# Reading an antibody interface with an Acidovorax lysozyme inhibitor domain

The starting design was an antibody Fv against a C-type lysozyme inhibitor domain-containing protein from an unclassified Acidovorax. Nothing was measured in a lab: every structure and outcome came from computer prediction.

Target, possibly a single domain of the protein: MQRVTTYACDRGPMLVVHWPAQPDGPALLEMNGRTVPLQPERVASGFGYGDGGTYIRGKGNTMYMHTPRALRVNCEAR

Starting design: VH: EVQLQQSGAELVRPGASVKLSCTASGFTITNYALHWVKQRPEQGLEWIGRINPGVDFTRYAPKFQDKATITADTSSNTAYLQLSSLTSEDTAVYYCTRPDVLYGLPFAYWGQGTTLTVSS VL: DIQMTQTTSSLSASLGDRVTISCRASQDIEKALNWYQQKPDGTVKLLIYYASYLHSGVPSRFSGSGSGTDYSLTISNLEQEDIATYFCQQGFTGDYTFGGGTKVEIK

Backbone model:
């Protein structure tokens, strides 16, 4: 069963996250027509995934995405 | 060329409602966040809220939760700001603005502003 | 809410001067600080994003710096067209807030 969350963000096109079926599997971040695999990362609470440059962090209905040398993008689940 | 064209100045009485518009050209609003900002000389700039038309989502600053309603019509490529129960505190210039297409950039495109005057 | 403070509401300077405008955040905003220019006619333009990056088409005499809670905008060689009000804005949260603005005039 694929779990998918669509995020409405303060900047850029919407972000779509395809959550892994297995806890140690990658999340797939869909952004602007591209899909980026992000590996699970240890966080104190909520979720975290990254690829060493781009990462997402979130809890409940909120998430932010961060890319190098850029403002973070603040998002809410639709 | 990206442009945000706002509706003309409004003069309204207290207690009424008004609906301001912001029509986009050079891009399709469906996949962008569109924001509204209020400017009073003594209060400076205040963020009102945003709409994400492609996912039918709105978010408001707490101060505007019961004052403002943001909508969009993707067929006319237009966003709207409705203000209700108008008072003199609502007299201001209202801007619509859009971030750049790049995720890291903030408000790159601004409309020309709409002056709203609420006369008592 | 993150409050943004520009303690100087207006300043006067001569053409060619180096002008610095300060902005302070009520908490660490991790360089999520943007600068906008508003001309007397109301036109608003983005100048600087992420504390120090120039937006496309912005003259190189503009620069931004800072981190944590303290940020500044510098105009290295003030020109007539730089008469405007300058606003800082935090982009750390999705509930944006702006500084009160600093008006720059030529003396």
């Amino acid at each position: 069963m694929q779990r998918v969350t669509t995020y409405a963000c303060d900047r850029g096109p919407m972000l779509v996250v395809h959550w892994p079926a297995q806890p140690d599997g990658p999340a797939l971040l869909e952004m602007n027509g591209r899909t980026v695999p992000l590996q699970p990362e240890r966080v104190a609470s909520g979720f975290g995934y990254g690829d060493g440059g781009t990462y997402i962090r979130g809890k409940g209905n909120t998430m932010y995405m961060h890319t190098p040398r850029a403002l973070r993008v603040n998002c809410e689940a639709r | 060329e990206v442009q945000l064209q706002q509706s003309g100045a409004e003069l309204v009485r207290p207690g009424a409602s008004v609906k301001l518009s912001c029509t986009a050209s050079g891009f399709t609003i469906t996949n962008y966040a569109l924001h509204w900002v209020k400017q009073r000389p003594e209060q400076g700039l205040e963020w009102i809220g945003r709409i994400n038309p492609g996912v039918d989502f709105t978010r408001y600053a707490p101060k505007f939760q019961d004052k403002a309603t943001i909508t969009a019509d993707t067929s006319s490529n237009t966003a709207y700001l409705q203000l209700s129960s108008l008072t003199s505190e609502d007299t201001a210039v209202y801007y619509c603005t859009r971030p750049d297409v790049l995720y890291g950039l903030p408000f790159a495109y601004w409309g020309q502003g709409t002056t709203l005057t609420v006369s008592s | 809410d993150i409050q943004m403070t520009q303690t100087t509401s207006s300043l006067s300077a001569s053409l060619g001067d180096r002008v610095t405008i300060s902005c302070r955040a009520s908490q660490d905003i991790e360089k999520a600080l943007n600068w906008y220019q508003q001309k007397p006619d109301g036109t608003v333009k983005l100048l600087i994003y992420y504390a120090s990056y120039l937006h496309s088409g912005v003259p190189s005499r503009f620069s931004g710096s800072g981190s944590g809670t303290d940020y500044s905008l510098t105009i290295s060689n003030l020109e007539q067209e730089d008469i405007a009000t300058y606003f800082c804005q935090q982009g750390f949260t999705g509930d944006y807030t702006f500084g009160g603005g600093t008006k720059v005039e030529i003396k």

H: and L: mark the antibody's heavy and light chains, each numbered sequentially, and unprefixed residues belong to the target.

The antibody surrounded the target loop running from D10 to M14. H:H35 and L:Y96 hydrogen-bonded to D10, while CDR-H3 laid H:Y103 against a largely hydrophobic patch. CDR-H2 covered the strand residues A8, C9 and E76, and the light chain met the loop from R69 to R72. This design was the first lead.

## 1. Heavy positions 35 and 103

The first round changed heavy-chain H to R at position 35 and Y to I at position 103. H:H35 had touched D10 and hydrogen-bonded to its backbone. H:Y103 had lain against G12, P13, L15, M31, M65 and V73, with hydrogen bonds to R11, P13 and N32.

The pair was predicted to weaken binding sharply, and no reliable pose emerged. Isoleucine lacks tyrosine's reach and hydroxyl, while arginine may have crowded D10. Either could have been responsible.

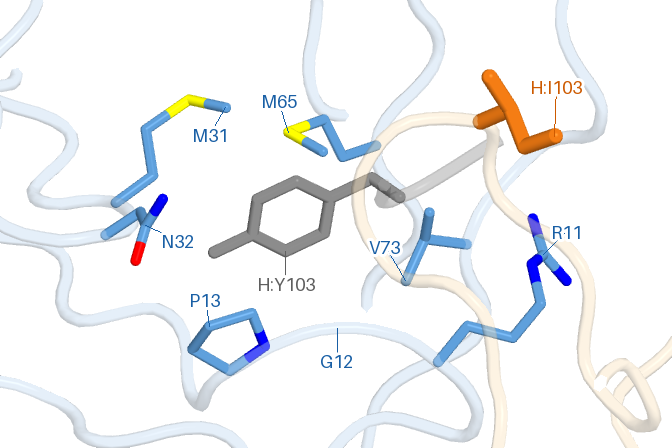
Y to I at H:103, overlaid on the earlier pose near target P13, M31 and M65, with the old side chain gray, the new one orange and target residues blue. Here and below, any dashes link polar atoms that lie close in one sampled model; the text follows the consensus of the predictions, so the two can differ.

## 2. Heavy positions 103 and 104

In CDR-H3, Y to W at position 103 came with G to D at position 104. The tyrosine had occupied the hydrophobic patch, and the glycine had grazed R11, A70 and L71.

Predicted binding weakened greatly, again without a trustworthy pose. Tryptophan may have been too bulky, or aspartate may have disturbed a turn that needed glycine's flexibility.

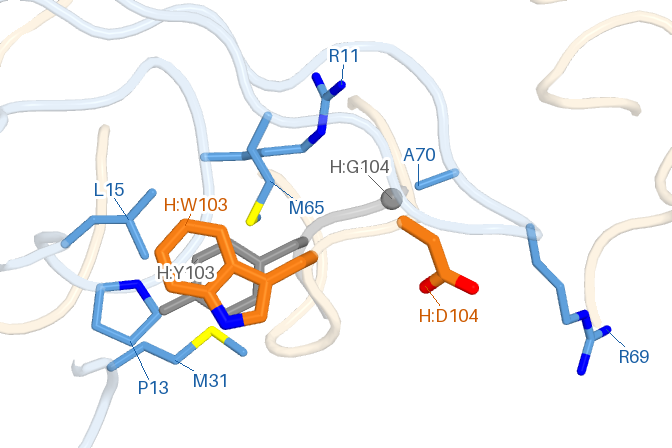
Y to W at H:103 and G to D at H:104, near target R11, M31 and A70.

## 3. Heavy positions 57 and 106

This round combined F to Y at position 57 in CDR-H2 with P to L at position 106 in CDR-H3. H:F57 had rested on A8 and E76, and H:P106 on L71.

Together they were predicted to strengthen binding, and the variant became the current lead. H:Y57 kept the ring contacts, reached R78 and hydrogen-bonded to E76, as suits a hydroxyl beside a carboxylate. H:L106 met D10, and H:A33 gained a backbone hydrogen bond with R11. Neither change could be credited alone.

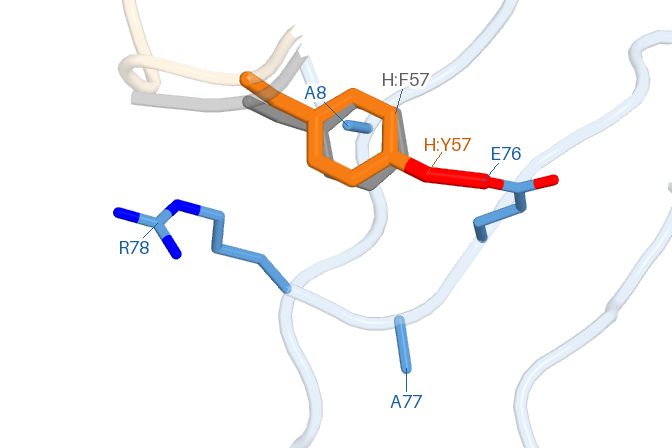
F to Y at H:57, beside target A8, E76 and R78.

## 4. Light position 94

CDR-L3 received G to L at position 94, where the glycine had only brushed N74.

The change was predicted to weaken binding substantially. L:L94 lay against N74, C75 and E76, but H:A33 lost its bond with R11. Added contact did not mean a better fit, perhaps because leucine crowded a polar surface.

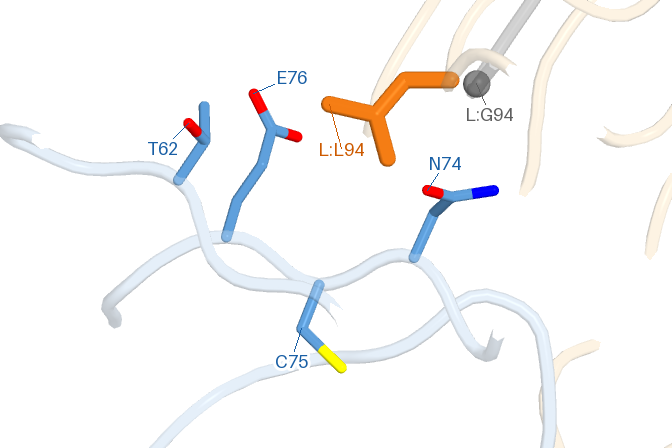
G to L at L:94, beside target N74, C75 and E76.

## 5. Heavy position 99

Next came P to R at position 99 in CDR-H3. The proline had sat against R11.

A large weakening of binding was predicted, with no dependable pose. The change probably put two positive charges together and removed a restraint on the loop's base.

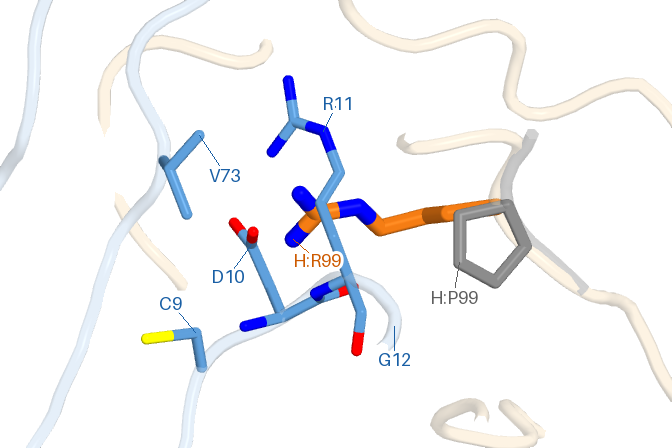
P to R at H:99, overlaid on the earlier pose near target D10 and R11.

## 6. Light position 33

In CDR-L1, the change was L to S at position 33. The leucine had made only marginal contact with L71.

Binding was predicted to weaken. L:S33 had no consistent target contact, and H:A33 lost touch with R11. Leucine here usually points into the antibody's core, so a small polar replacement may have loosened the loop.

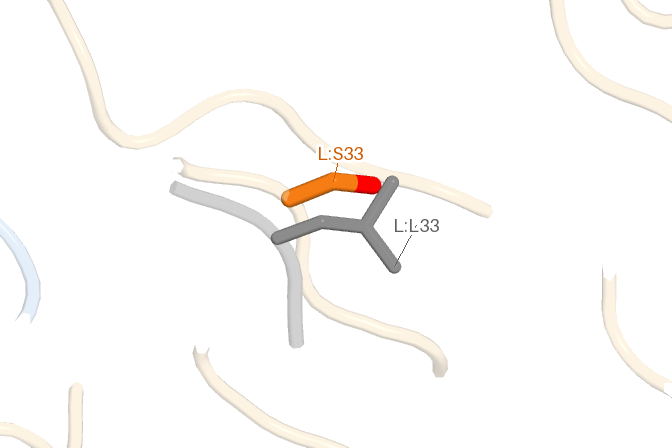
L to S at L:33, with no target residue close enough to draw.

## 7. Heavy position 55

CDR-H2 took V to G at position 55. The valine had covered A8 and M14, and its backbone had hydrogen-bonded to R78.

This was predicted to weaken binding severely. H:G55 merely skimmed M14 and R78, and the H:A33 bond with R11 disappeared. The nonpolar surface of A8 and M14 apparently needed a side chain over it.

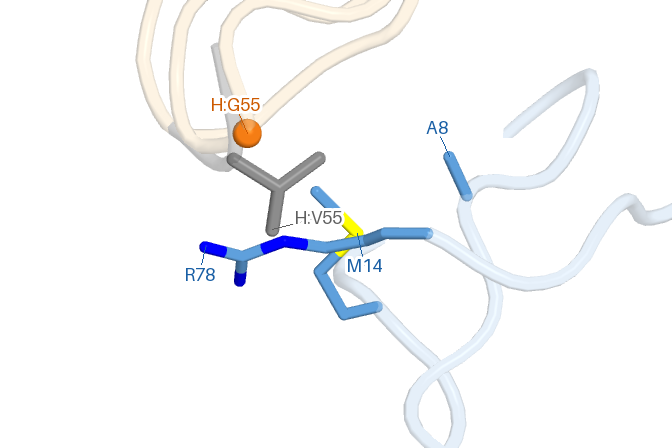
V to G at H:55, near target A8, M14 and R78.

## 8. Heavy position 50

Also in CDR-H2, R to Y at position 50 replaced an arginine that had hydrogen-bonded to the backbone of A8 and C9 and lain against C9 and D10.

The prediction was weaker binding. H:Y50 kept the packing but lost those hydrogen bonds. Arginine's several donors likely served the exposed backbone better than a lone hydroxyl could.

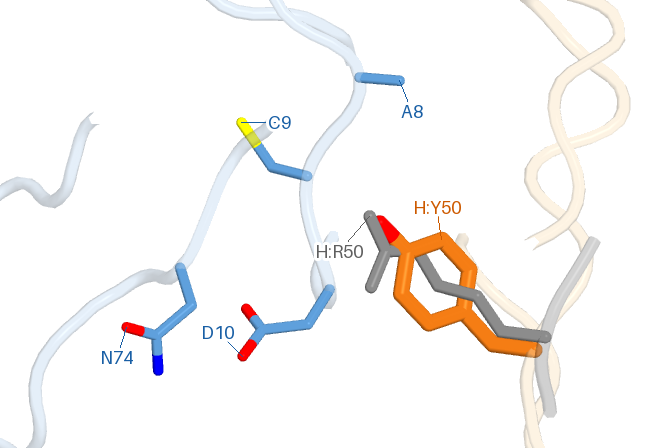
R to Y at H:50, beside target A8, C9 and D10.

## 9. Position 33 of both chains

A to P at position 33 in CDR-H1 accompanied L to F at position 33 in CDR-L1. H:A33 had touched D10 and R11, sharing a backbone hydrogen bond with the latter. L:L33 had grazed L71.

The combination was predicted to weaken binding. H:P33 kept the packing but lost the bond, consistent with proline's lack of an amide hydrogen. L:F33 still hardly reached L71, though its bulk could have strained the core. Their effects were not separated.

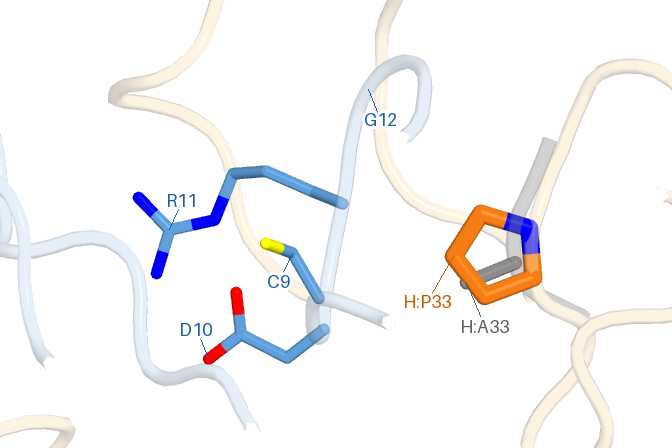
A to P at H:33, beside target D10 and R11.

## 10. Heavy positions 55 and 101

V to I at position 55 was paired with V to F at position 101 in CDR-H3. H:V55 had covered A8 and M14 and bonded to R78, whereas H:V101 had just brushed G12 and P13.

Binding was predicted to strengthen, making this the current lead. H:I55 kept valine's contacts and also packed against R78, while H:F101 only grazed R11. Elsewhere, H:R50 gained a salt bridge with E76. Fuller nonpolar coverage at H:55 would fit round 7, but the pairing left the credit uncertain.

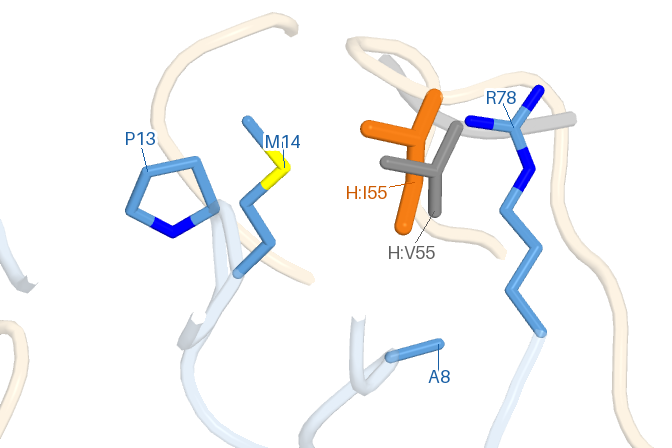
V to I at H:55, beside target A8, M14 and R78.

## 11. Heavy position 108

Near the end of CDR-H3, A to D at position 108 replaced a residue with no consistent target contact.

The change was predicted to strengthen binding and joined the current lead. H:D108 also stayed clear of the target, so the contacts offered no direct explanation. It may have settled the loop, since H:Y103 regained contacts with R11, G12 and P13. H:A33 lost its contacts, suggesting that its backbone bond was dispensable.

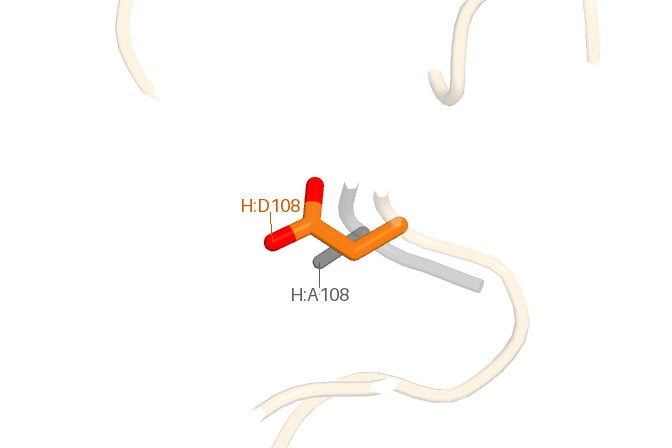
A to D at H:108, with no target residue close enough to draw.

## 12. Heavy position 59

The change in CDR-H2 was R to H at position 59. The arginine had formed a salt bridge with E76.

Much weaker binding was predicted. H:H59 still touched E76, but the bridge was gone and H:Y103 slipped off P13. Histidine, shorter and mostly neutral, was probably a poor partner for the carboxylate.

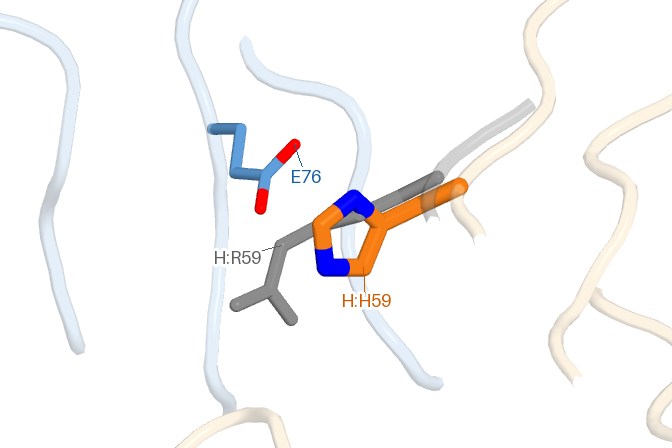
R to H at H:59, beside target E76.

## 13. Heavy position 99

P to R at position 99 was tried on the updated lead, where the proline still rested on R11.

Once more it was predicted to weaken binding drastically, leaving no credible pose. The charge and loop-shape problems suspected in round 5 presumably remained.

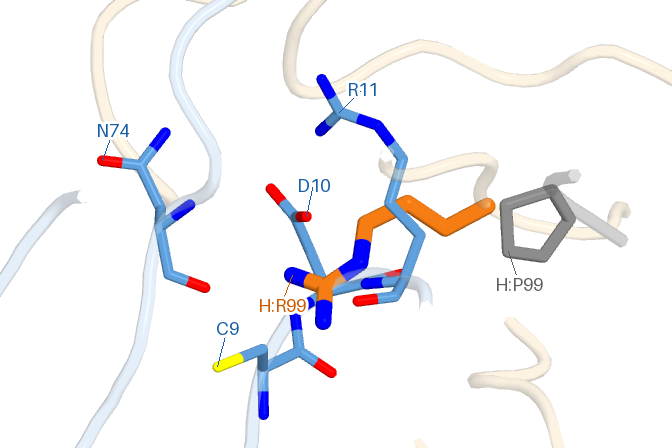
P to R at H:99, overlaid on the earlier pose near target D10, R11 and N74.

## 14. Heavy position 104 and light position 91

G to N at position 104 in CDR-H3 came with G to D at position 91 in CDR-L3. Through their backbones, H:G104 had hydrogen-bonded to R11 and L:G91 to N74.

These changes were predicted to weaken binding greatly. L:D91 formed a salt bridge with R11, but the pose shifted, H:N104 only skimmed P68 and R69, and H:R50 lost C9 and E76. One or both sites may have lacked room for a side chain.

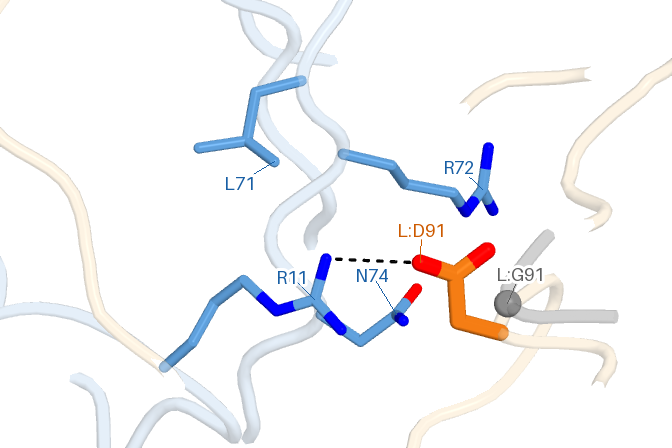
G to D at L:91, near target R11, R72 and N74.

## 15. Heavy position 102

CDR-H3 received L to D at position 102. The leucine had leaned on N32 and shared a backbone hydrogen bond with G12.

Predicted binding weakened steeply. H:D102 kept no stable contact, and neighbouring H:Y103 lost its packing on G12 and its bond to P13. A short, charged side chain likely favored water and unsettled the loop tip.

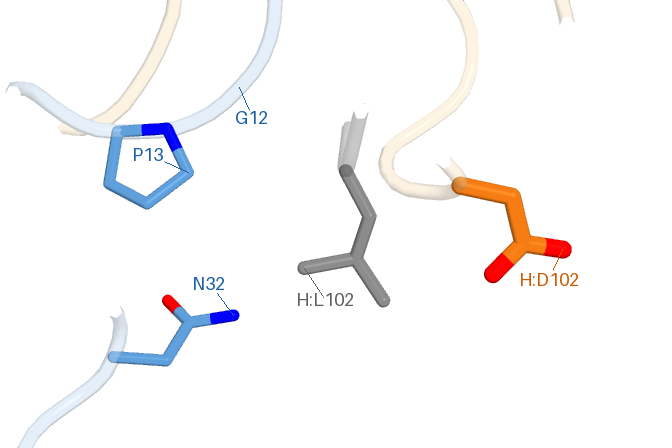
L to D at H:102, near target G12, P13 and N32.

## What this target wants from a binder

The best design was the lead from round 11, with a confidently modelled interface and predicted binding far stronger than the starting design's. It carried H:I55, H:Y57, H:F101, H:L106 and H:D108.

Final design: VH: EVQLQQSGAELVRPGASVKLSCTASGFTITNYALHWVKQRPEQGLEWIGRINPGIDYTRYAPKFQDKATITADTSSNTAYLQLSSLTSEDTAVYYCTRPDFLYGLLFDYWGQGTTLTVSS VL: DIQMTQTTSSLSASLGDRVTISCRASQDIEKALNWYQQKPDGTVKLLIYYASYLHSGVPSRFSGSGSGTDYSLTISNLEQEDIATYFCQQGFTGDYTFGGGTKVEIK

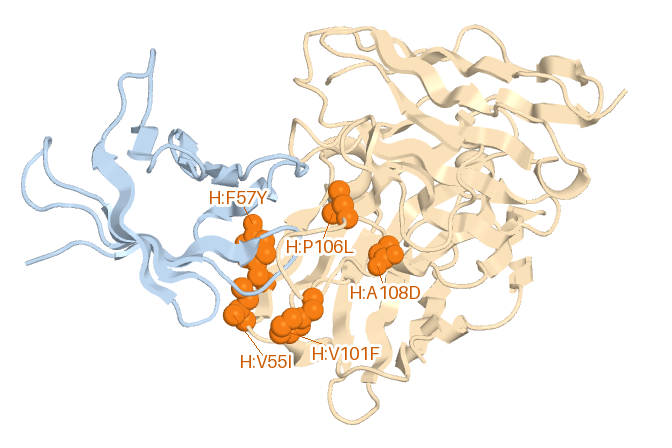
The final complex, with the target pale blue, the binder pale orange and side chains that differ from the start as orange spheres.

The predictions favored a CDR-H3 with proline at H:99, leucine at H:102, tyrosine at H:103 and glycine at H:104, although the last two were only changed in pairs. Aspartate at H:108 helped, apparently indirectly. In CDR-H2, they favored arginine at H:50 for the exposed backbone, a branched hydrophobic residue at H:55 over A8 and M14, and arginine at H:59 for E76, with H:Y57 offering a further hydrogen bond. H:H35 and L:Y96 held D10, while L:Y50 and L:F92 covered the loop from R69 to R72, though none was tested alone.

The changes to avoid, by these predictions, were arginine at H:99 beside R11, aspartate at H:102, bulk at L:94, replacing the glycines at H:104 and L:91 together, and giving up the leucine at L:33.